# Side-chain substitutions in a minibinder against YlbF

The target is the cell fate regulator YlbF (YheA/YmcA/DUF963 family) from Halobacteroidaceae.

Target sequence: MSIMKKAKDLGDAIVESTEYKELLVAQDTMQANEEAQGILQEFQQKQQMVQMMTMNGQEATDEVREELTALQTKMQENEDIKNFMDAQNKFNQVMQTVNQVISAALAGEEGGCGSHAGGCSGGCC

Starting binder sequence: SLEAIKRFKQIMKYSTIFFAFEITVLVLDLGLDVAGLAMEGVEEVVEEVEKKGKDPEKVERVKELAKQMKEIQQNRMTALALLIIAAQ

Backbone model:
Amino acid sequence: MSIMKKAKDLGDAIVESTEYKELLVAQDTMQANEEAQGILQEFQQKQQMVQMMTMNGQEATDEVREELTALQTKMQENEDIKNFMDAQNKFNQVMQTVNQVISAALAGEEGGCGSHAGGCSGGCC
Amino acid sequence: SLEAIKRFKQIMKYSTIFFAFEITVLVLDLGLDVAGLAMEGVEEVVEEVEKKGKDPEKVERVKELAKQMKEIQQNRMTALALLIIAAQ
């Protein structure tokens, strides 16, 4: 059995997960929301402008801060943006677990609980 | 499939935009400039906030948001790689 077969099986499990499917639905819903898309576009434009101003030695003004605060209010009121962020957090927890399992396997080549000094015995820490 | 990969890349873009948005508002509330809140520039923004930020509570919140942003990007790169493998 190959490492690539196991990786493909894991990828298939992620695609079939509830968390991934809900994230796709939330993305589609937010993408169809014209107000949400407008908020995102305005923020990207403002951020690019501020980045160029900073590179030219200029400071962000009170007007820019007021505009960003107004966009923040619009973002906080948008249900589809909030739902996307919630779905993102849930999916991120799945991937965090996957990464932690892989990291533990790499650190514990001899079985993961090979040392009583800092490890687990009979069921781990 | 290729469409799943494209959709996931767009998810990664949205996630970055929303964290940058929250960090930008906080940094401006601290009276500091933002130098670019893309993934590549977030560490520079955190250093400036730590150096000049006068509200420790807001400084810590910026640091926590920046940490979350980086963690999500790392997790998304792992997921993207697995989606590519699954599409084979």

Every structure and change in binding described here is computed, not measured.

## Phe18Ile and Phe21Met

With isoleucine in place of the binder's Phe18 and methionine in place of Phe21, predicted binding is better than for the starting design. Ile18 keeps the ring's contacts with target Met75, Ile81, Phe84 and Met85 but gives up Met30 and Leu40. Met21 lies where the phenylalanine did, against target Phe43, Leu71, Gln72 and Met75.

Binder Ile17 shifts from target Phe43 to Leu40, and binder Phe19 reaches target Met85. Less bulk may let the first helix settle better on this hydrophobic surface, although this mutant cannot separate the substitutions. It becomes the incumbent, the best design so far and the basis for further changes.

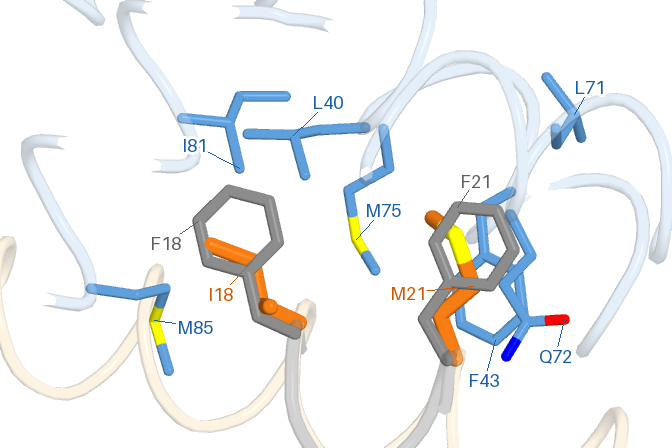
Isoleucine in place of Phe18 and methionine in place of Phe21 near target Phe43, Met75 and Met85, with old side chains gray, new ones orange and target residues blue. Only one of the repeated predictions is pictured each time, with dashes for its possible hydrogen bonds; the text follows the consensus of the predictions, so the two can differ.

## Ser15Thr and Arg76Asn

The sequence containing threonine in place of Ser15 and asparagine in place of Arg76 is predicted to bind far more tightly than the incumbent. Ser15 only grazes target Phe84 and Gln88, and Arg76 has no lasting partner on the target. Both new residues hydrogen-bond to target Gln88, and Thr15 also rests against it.

A glutamine amide can donate and accept hydrogen bonds at once, so short polar groups arriving from the binder's first and fourth helices plausibly suit it. Both substitutions are carried forward in the new incumbent.

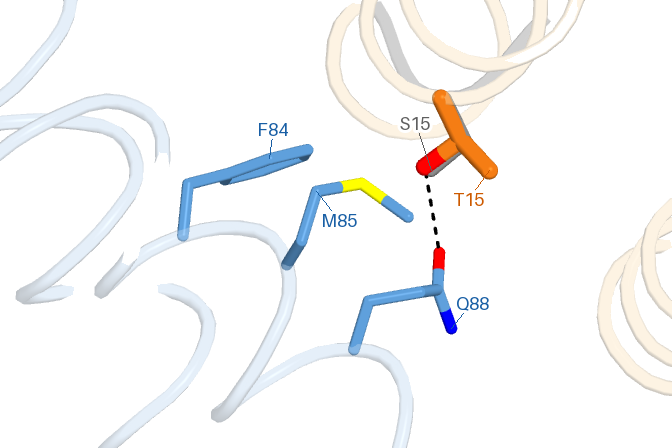
Threonine in place of Ser15, near target Phe84, Met85 and Gln88.

## Lys13Ser and Glu40Asn

With serine in place of Lys13 and asparagine in place of Glu40, the target is expected to be bound about as well as by the incumbent. Ser13 loses a marginal contact with target Gln44, and Asn40 loses the glutamate's hydrogen bond to target Gln51. New hydrogen bonds from binder Gln10 to target Gln27 and Gln31 may compensate. The incumbent stays.

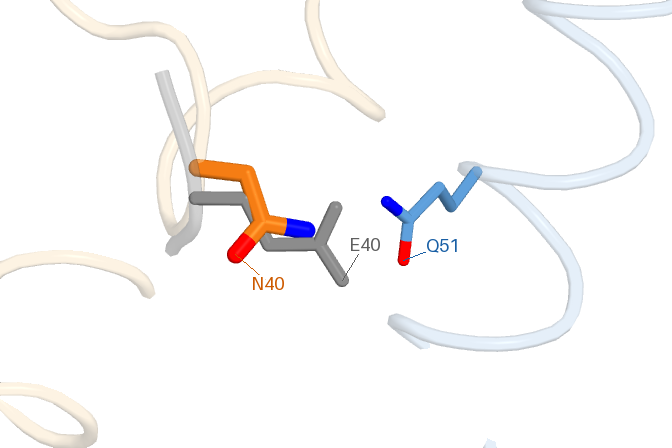
Asparagine in place of Glu40, beside target Gln51.

## Asn76Thr and Leu82Asn

When introduced together, threonine in place of Asn76 and asparagine in place of Leu82 impair predicted binding. Thr76 fails to keep the hydrogen bond to target Gln88. Leu82 sits against target Ala7, Leu10 and Ile14, whereas Asn82 reaches only Leu10 and Ile14, whose side chains offer its amide no hydrogen bonds. The lost bond, the polar group on a nonpolar patch, or both could be responsible. Neither substitution is kept.

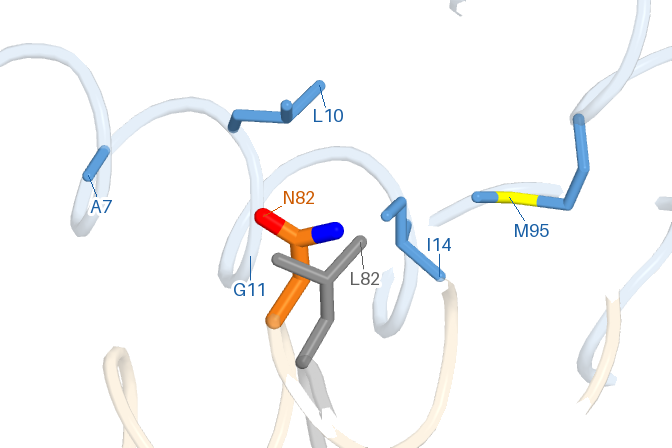
Asparagine in place of Leu82, near target Ala7, Leu10 and Ile14.

## Met21Leu and Met39Glu

If the binder takes leucine in place of Met21 and glutamate in place of Met39, computed binding stays roughly flat. Leucine, similarly hydrophobic and close in size, preserves the contacts with target Phe43, Leu71, Gln72 and Met75. Glu39 abandons the methionine's contact with target Gln47, which appears dispensable. The incumbent is unchanged.

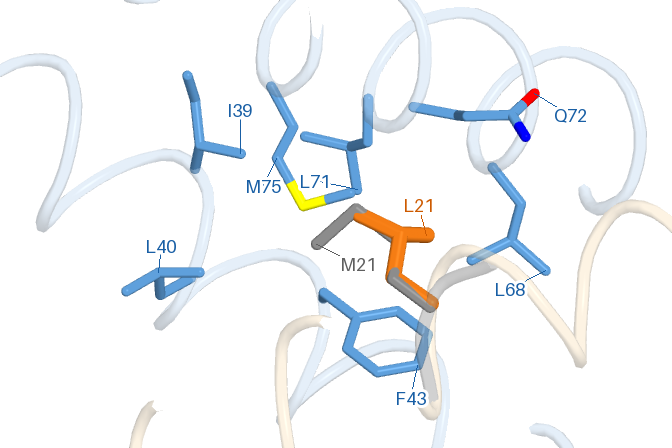
Leucine in place of Met21, among target Phe43, Leu71, Gln72 and Met75.

## Glu71Asp and Ile72Phe

Per the model, aspartate in place of Glu71 and phenylalanine in place of Ile72 probably leave recognition of the target intact. The shorter acid loses hydrogen bonds to target Asn92 and Gln96. The ring retains the isoleucine's contacts with target Gln88 and Asn92 and adds Asn89. These effects may cancel, or each may be small, and the pair is set aside.

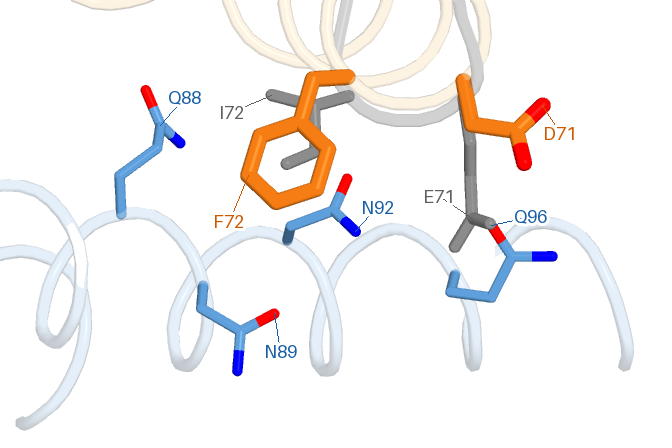
Phenylalanine in place of Ile72 and aspartate in place of Glu71, along target Gln88, Asn89, Asn92 and Gln96.

## Thr15Ser and Gly36Ala

With serine in place of Thr15 and alanine in place of Gly36, predicted binding is essentially unaffected. Ser15 still hydrogen-bonds to target Gln88, though without the threonine's packing. Ala36 trades a backbone hydrogen bond to target Gln47 for contact with Val50 and Gln51.

Since serine can return without evident cost, the earlier large gain probably owes more to asparagine in place of Arg76, unless Ala36 masks a loss here. The incumbent stands.

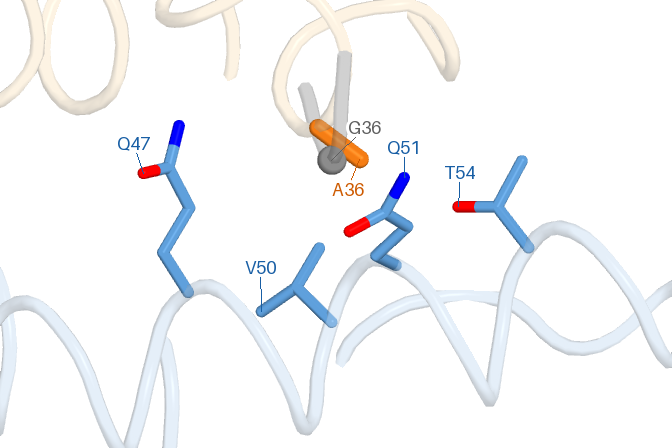
Alanine in place of Gly36, near target Gln47, Val50 and Gln51.

## Ala20Ser and Met21Phe

The mutant containing serine in place of Ala20 and phenylalanine in place of Met21 binds with about the same predicted tightness. Ser20 makes less contact with target Phe43 than alanine does, while the restored Phe21 meets the same partners as methionine. This tolerance suggests that Ile18 contributes more to the first mutant's gain, although it is never tested alone. Neither substitution is adopted.

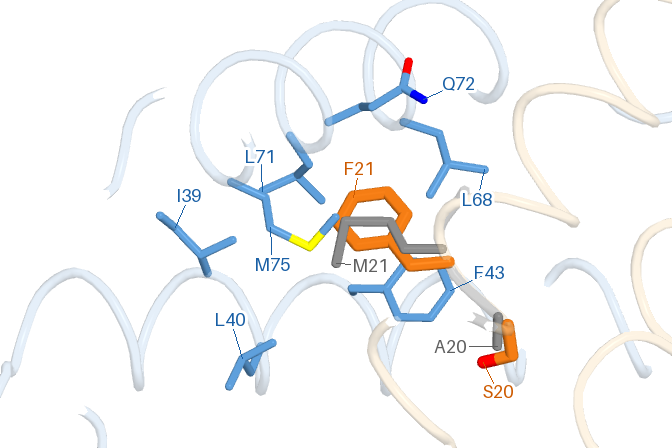
Phenylalanine in place of Met21 and serine in place of Ala20, near target Phe43, Leu71 and Met75.

## Glu22Asp and Ala38Met

Given aspartate in place of Glu22 and methionine in place of Ala38, the binder is expected to hold the target about as well as the incumbent does. Position 22 exchanges packing against target Met75 for a hydrogen bond to Gln72. Met38, like alanine, merely brushes target Gln47, so its extra length adds little interface. The incumbent remains.

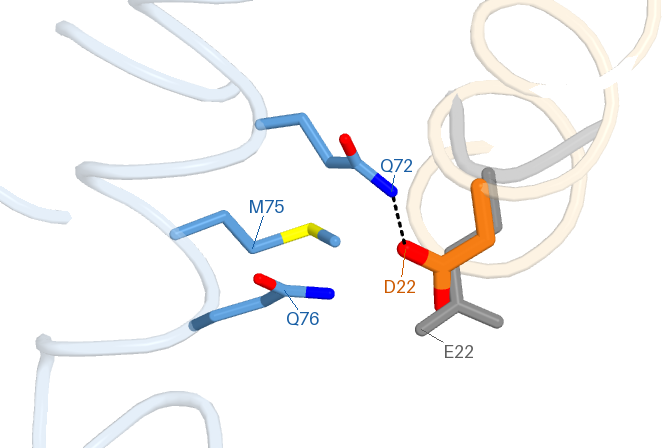
Aspartate in place of Glu22, beside target Gln72, Met75 and Gln76.

## Val34Asn and Glu71Ser

Introduced into this binder, asparagine in place of Val34 and serine in place of Glu71 have no clear effect on modelled binding. Loop position 34 only skims target Thr54 in either form. Ser71 forfeits the hydrogen bonds to target Asn92 and Gln96, which may be worth little because water can replace them. This mutant is not carried forward.

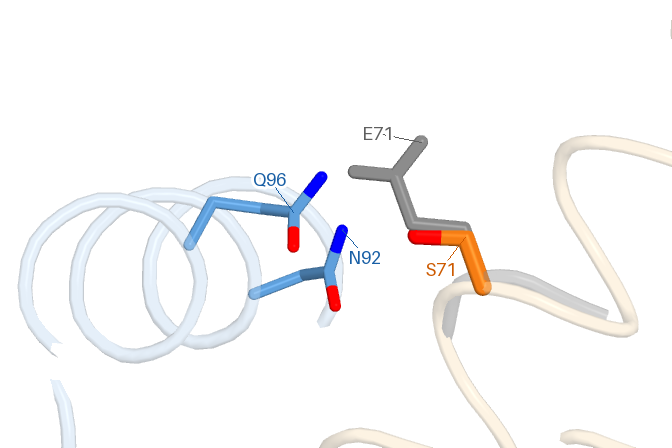
Serine in place of Glu71, near target Asn92 and Gln96.

## Ile11Thr and Glu22Arg

If threonine is put in place of Ile11 and arginine in place of Glu22, predicted binding stays about level. Branched like isoleucine, Thr11 keeps target Leu23 and Phe84 as neighbours and now hydrogen-bonds to Gln27, which may offset its smaller nonpolar surface. Arg22 makes only glancing contacts, including one with target Met75, where the glutamate rests. The incumbent is retained.

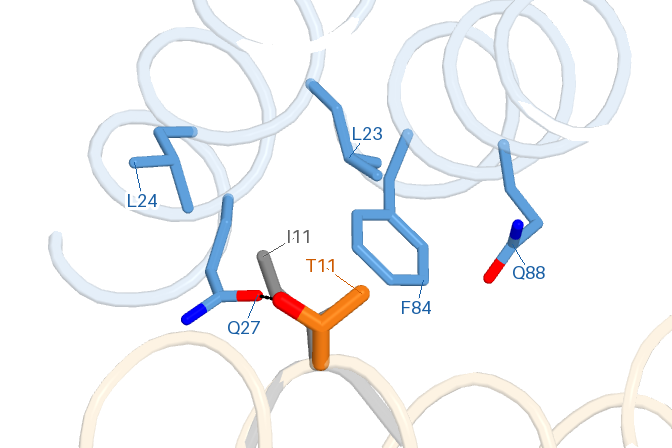
Threonine in place of Ile11, among target Leu23, Gln27 and Phe84.

## Val25Thr and Glu40Leu

According to the model, threonine in place of Val25 and leucine in place of Glu40 probably leave recognition much as it is. Thr25, with a hydroxyl where valine has a methyl, stays against target Gln72 but leaves Leu68. Leu40 cannot reproduce the hydrogen bond to target Gln51, again suggesting that this bond is optional. Neither substitution is kept.

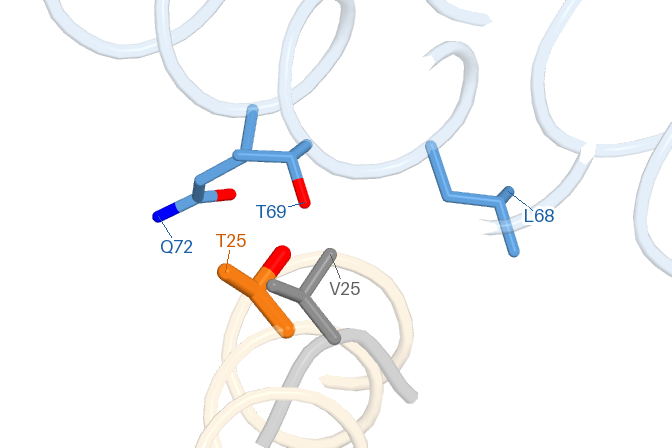
Threonine in place of Val25, near target Leu68, Thr69 and Gln72.

## Glu22Gln and Asp33Asn

With glutamine in place of Glu22 and asparagine in place of Asp33, computed binding is largely unaffected. Gln22 lies against target Met75 as the acid does. Asn33 removes a negative charge near target Glu59, but its backbone hydrogen bond to target Thr54 gives way to simple packing. Any relief of repulsion brings no net advantage, and the incumbent stays.

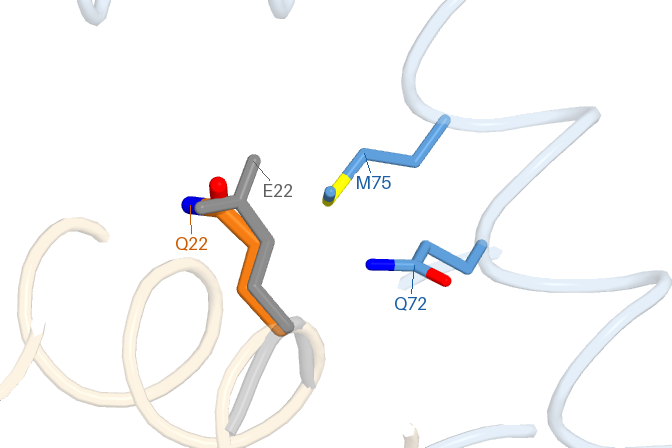
Glutamine in place of Glu22, beside target Gln72 and Met75.

## Leu82Ile and Ile85Ala

The sequence containing isoleucine in place of Leu82 and alanine in place of Ile85 is predicted to bind about as tightly as the incumbent. Ala85 surrenders nearly all contact with target Met4, Ala7 and Lys8. Ile82 keeps target Leu10 and Ile14 and loses Ala7, just as Asn82 does. The setback in that earlier mutant therefore more likely reflects polarity, or the change at binder position 76. The incumbent is unchanged.

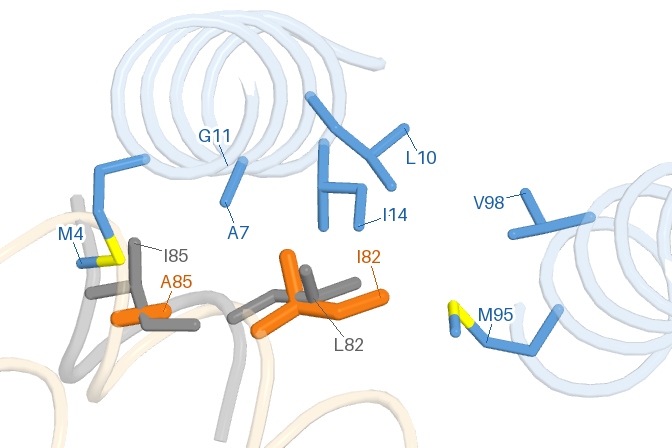
Isoleucine in place of Leu82 and alanine in place of Ile85, near target Met4, Ala7, Leu10 and Ile14.

## Ala35Phe and Ala86His

With phenylalanine in place of Ala35 and histidine in place of Ala86, the target is expected to be bound about as well as before. Phe35 meets target Val50, while His86 extends beyond target Gly11 to touch Val15 and hydrogen-bond to Asp12. Backbone hydrogen bonds to target Gln47 and Thr54 disappear, possibly cancelling the benefit of the added surface. The pair is not adopted.

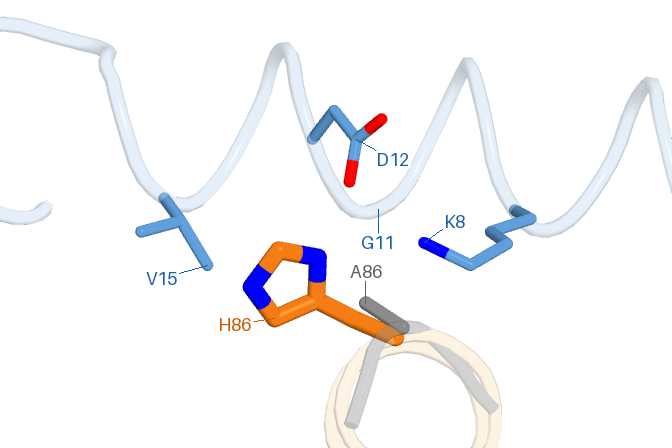
Histidine in place of Ala86, near target Gly11, Asp12 and Val15.

## Ile11Leu and Asn75Thr

When introduced into the incumbent, leucine in place of Ile11 and threonine in place of Asn75 have no appreciable effect on predicted binding. Leu11 covers target Leu23, Gln27 and Phe84 as its isomer does. Thr75 loses hydrogen bonds to target Gln96 and Asn99, but keeps the bond to Asn92 and the packing against Met95, which may suffice. The incumbent stands.

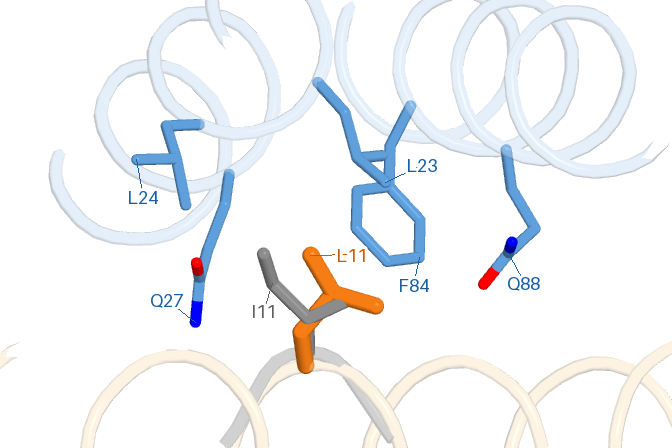
Leucine in place of Ile11, among target Leu23, Gln27 and Phe84.

## Met39Gln and Glu71His

If the binder carries glutamine in place of Met39 and histidine in place of Glu71, modelled binding stays about flat. Gln39 swaps packing against target Gln47 for a hydrogen bond to Gln44. His71 maintains the bond to target Gln96 but not to Asn92. These amide-rich surfaces seem to accept varied partners. Neither substitution is carried forward.

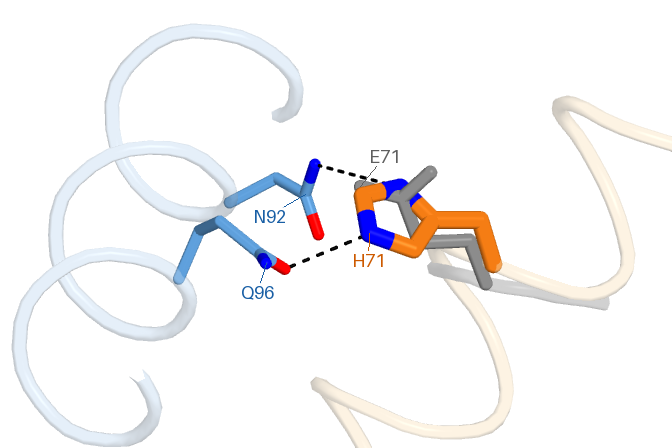
Histidine in place of Glu71, beside target Asn92 and Gln96.

## Ala20Phe and Met21Trp

Per the model, phenylalanine in place of Ala20 and tryptophan in place of Met21 probably impair recognition of the target. Phe20 loses the alanine's contact with target Phe43 and scarcely reaches Gln47. Trp21 still meets target Phe43 and Met75 but exchanges Leu71 and Gln72 for Ile39 and Leu40. Binder Ile17 loses its own contact with target Leu40.

Adjacent large rings may crowd this part of the interface, though neither can be blamed alone. The incumbent remains.

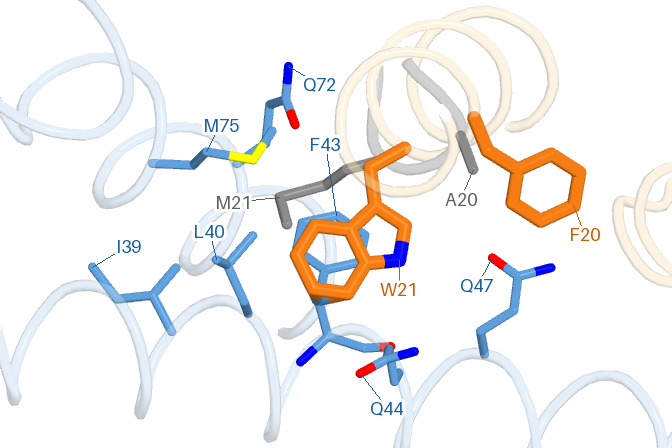
Tryptophan in place of Met21 and phenylalanine in place of Ala20, near target Ile39, Leu40, Phe43 and Gln47.

## What YlbF wants from a binder

The best design overall is the second mutant, which carries Thr15, Ile18, Met21 and Asn76 and is predicted, in a confidently modelled complex, to bind far better than the start.

Final binder sequence: SLEAIKRFKQIMKYTTIIFAMEITVLVLDLGLDVAGLAMEGVEEVVEEVEKKGKDPEKVERVKELAKQMKEIQQNNMTALALLIIAAQ

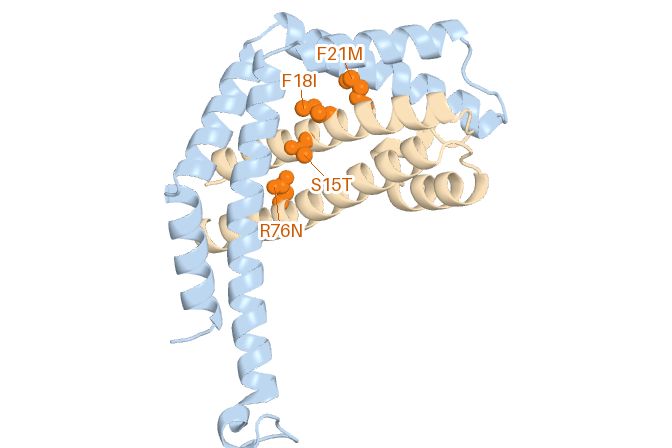
The final complex, with the target pale blue, the binder pale orange and side chains that differ from the start as orange spheres.

The predictions favor a hydrophobic face of moderate bulk on the binder's first helix. Isoleucine at position 18 suits target Met75, Ile81, Phe84 and Met85. Methionine, leucine or phenylalanine at position 21 serves against target Phe43 and Leu71, with a small residue at binder position 20. Binder Phe8 and Tyr14 add packing, and Arg7 forms a salt bridge to target Asp28, but their importance is untested.

The predictions also favor short hydrogen-bonding partners for target Gln88: asparagine at binder position 76, with threonine or serine at 15. At binder position 82, leucine or isoleucine suits target Leu10 and Ile14. Binder positions 22, 39, 40 and 71 accept varied side chains with little predicted effect.

The combinations to avoid, as modelled, are large aromatic rings at both binder positions 20 and 21, and a polar residue at 82 together with loss of the hydrogen bond from position 76 to target Gln88.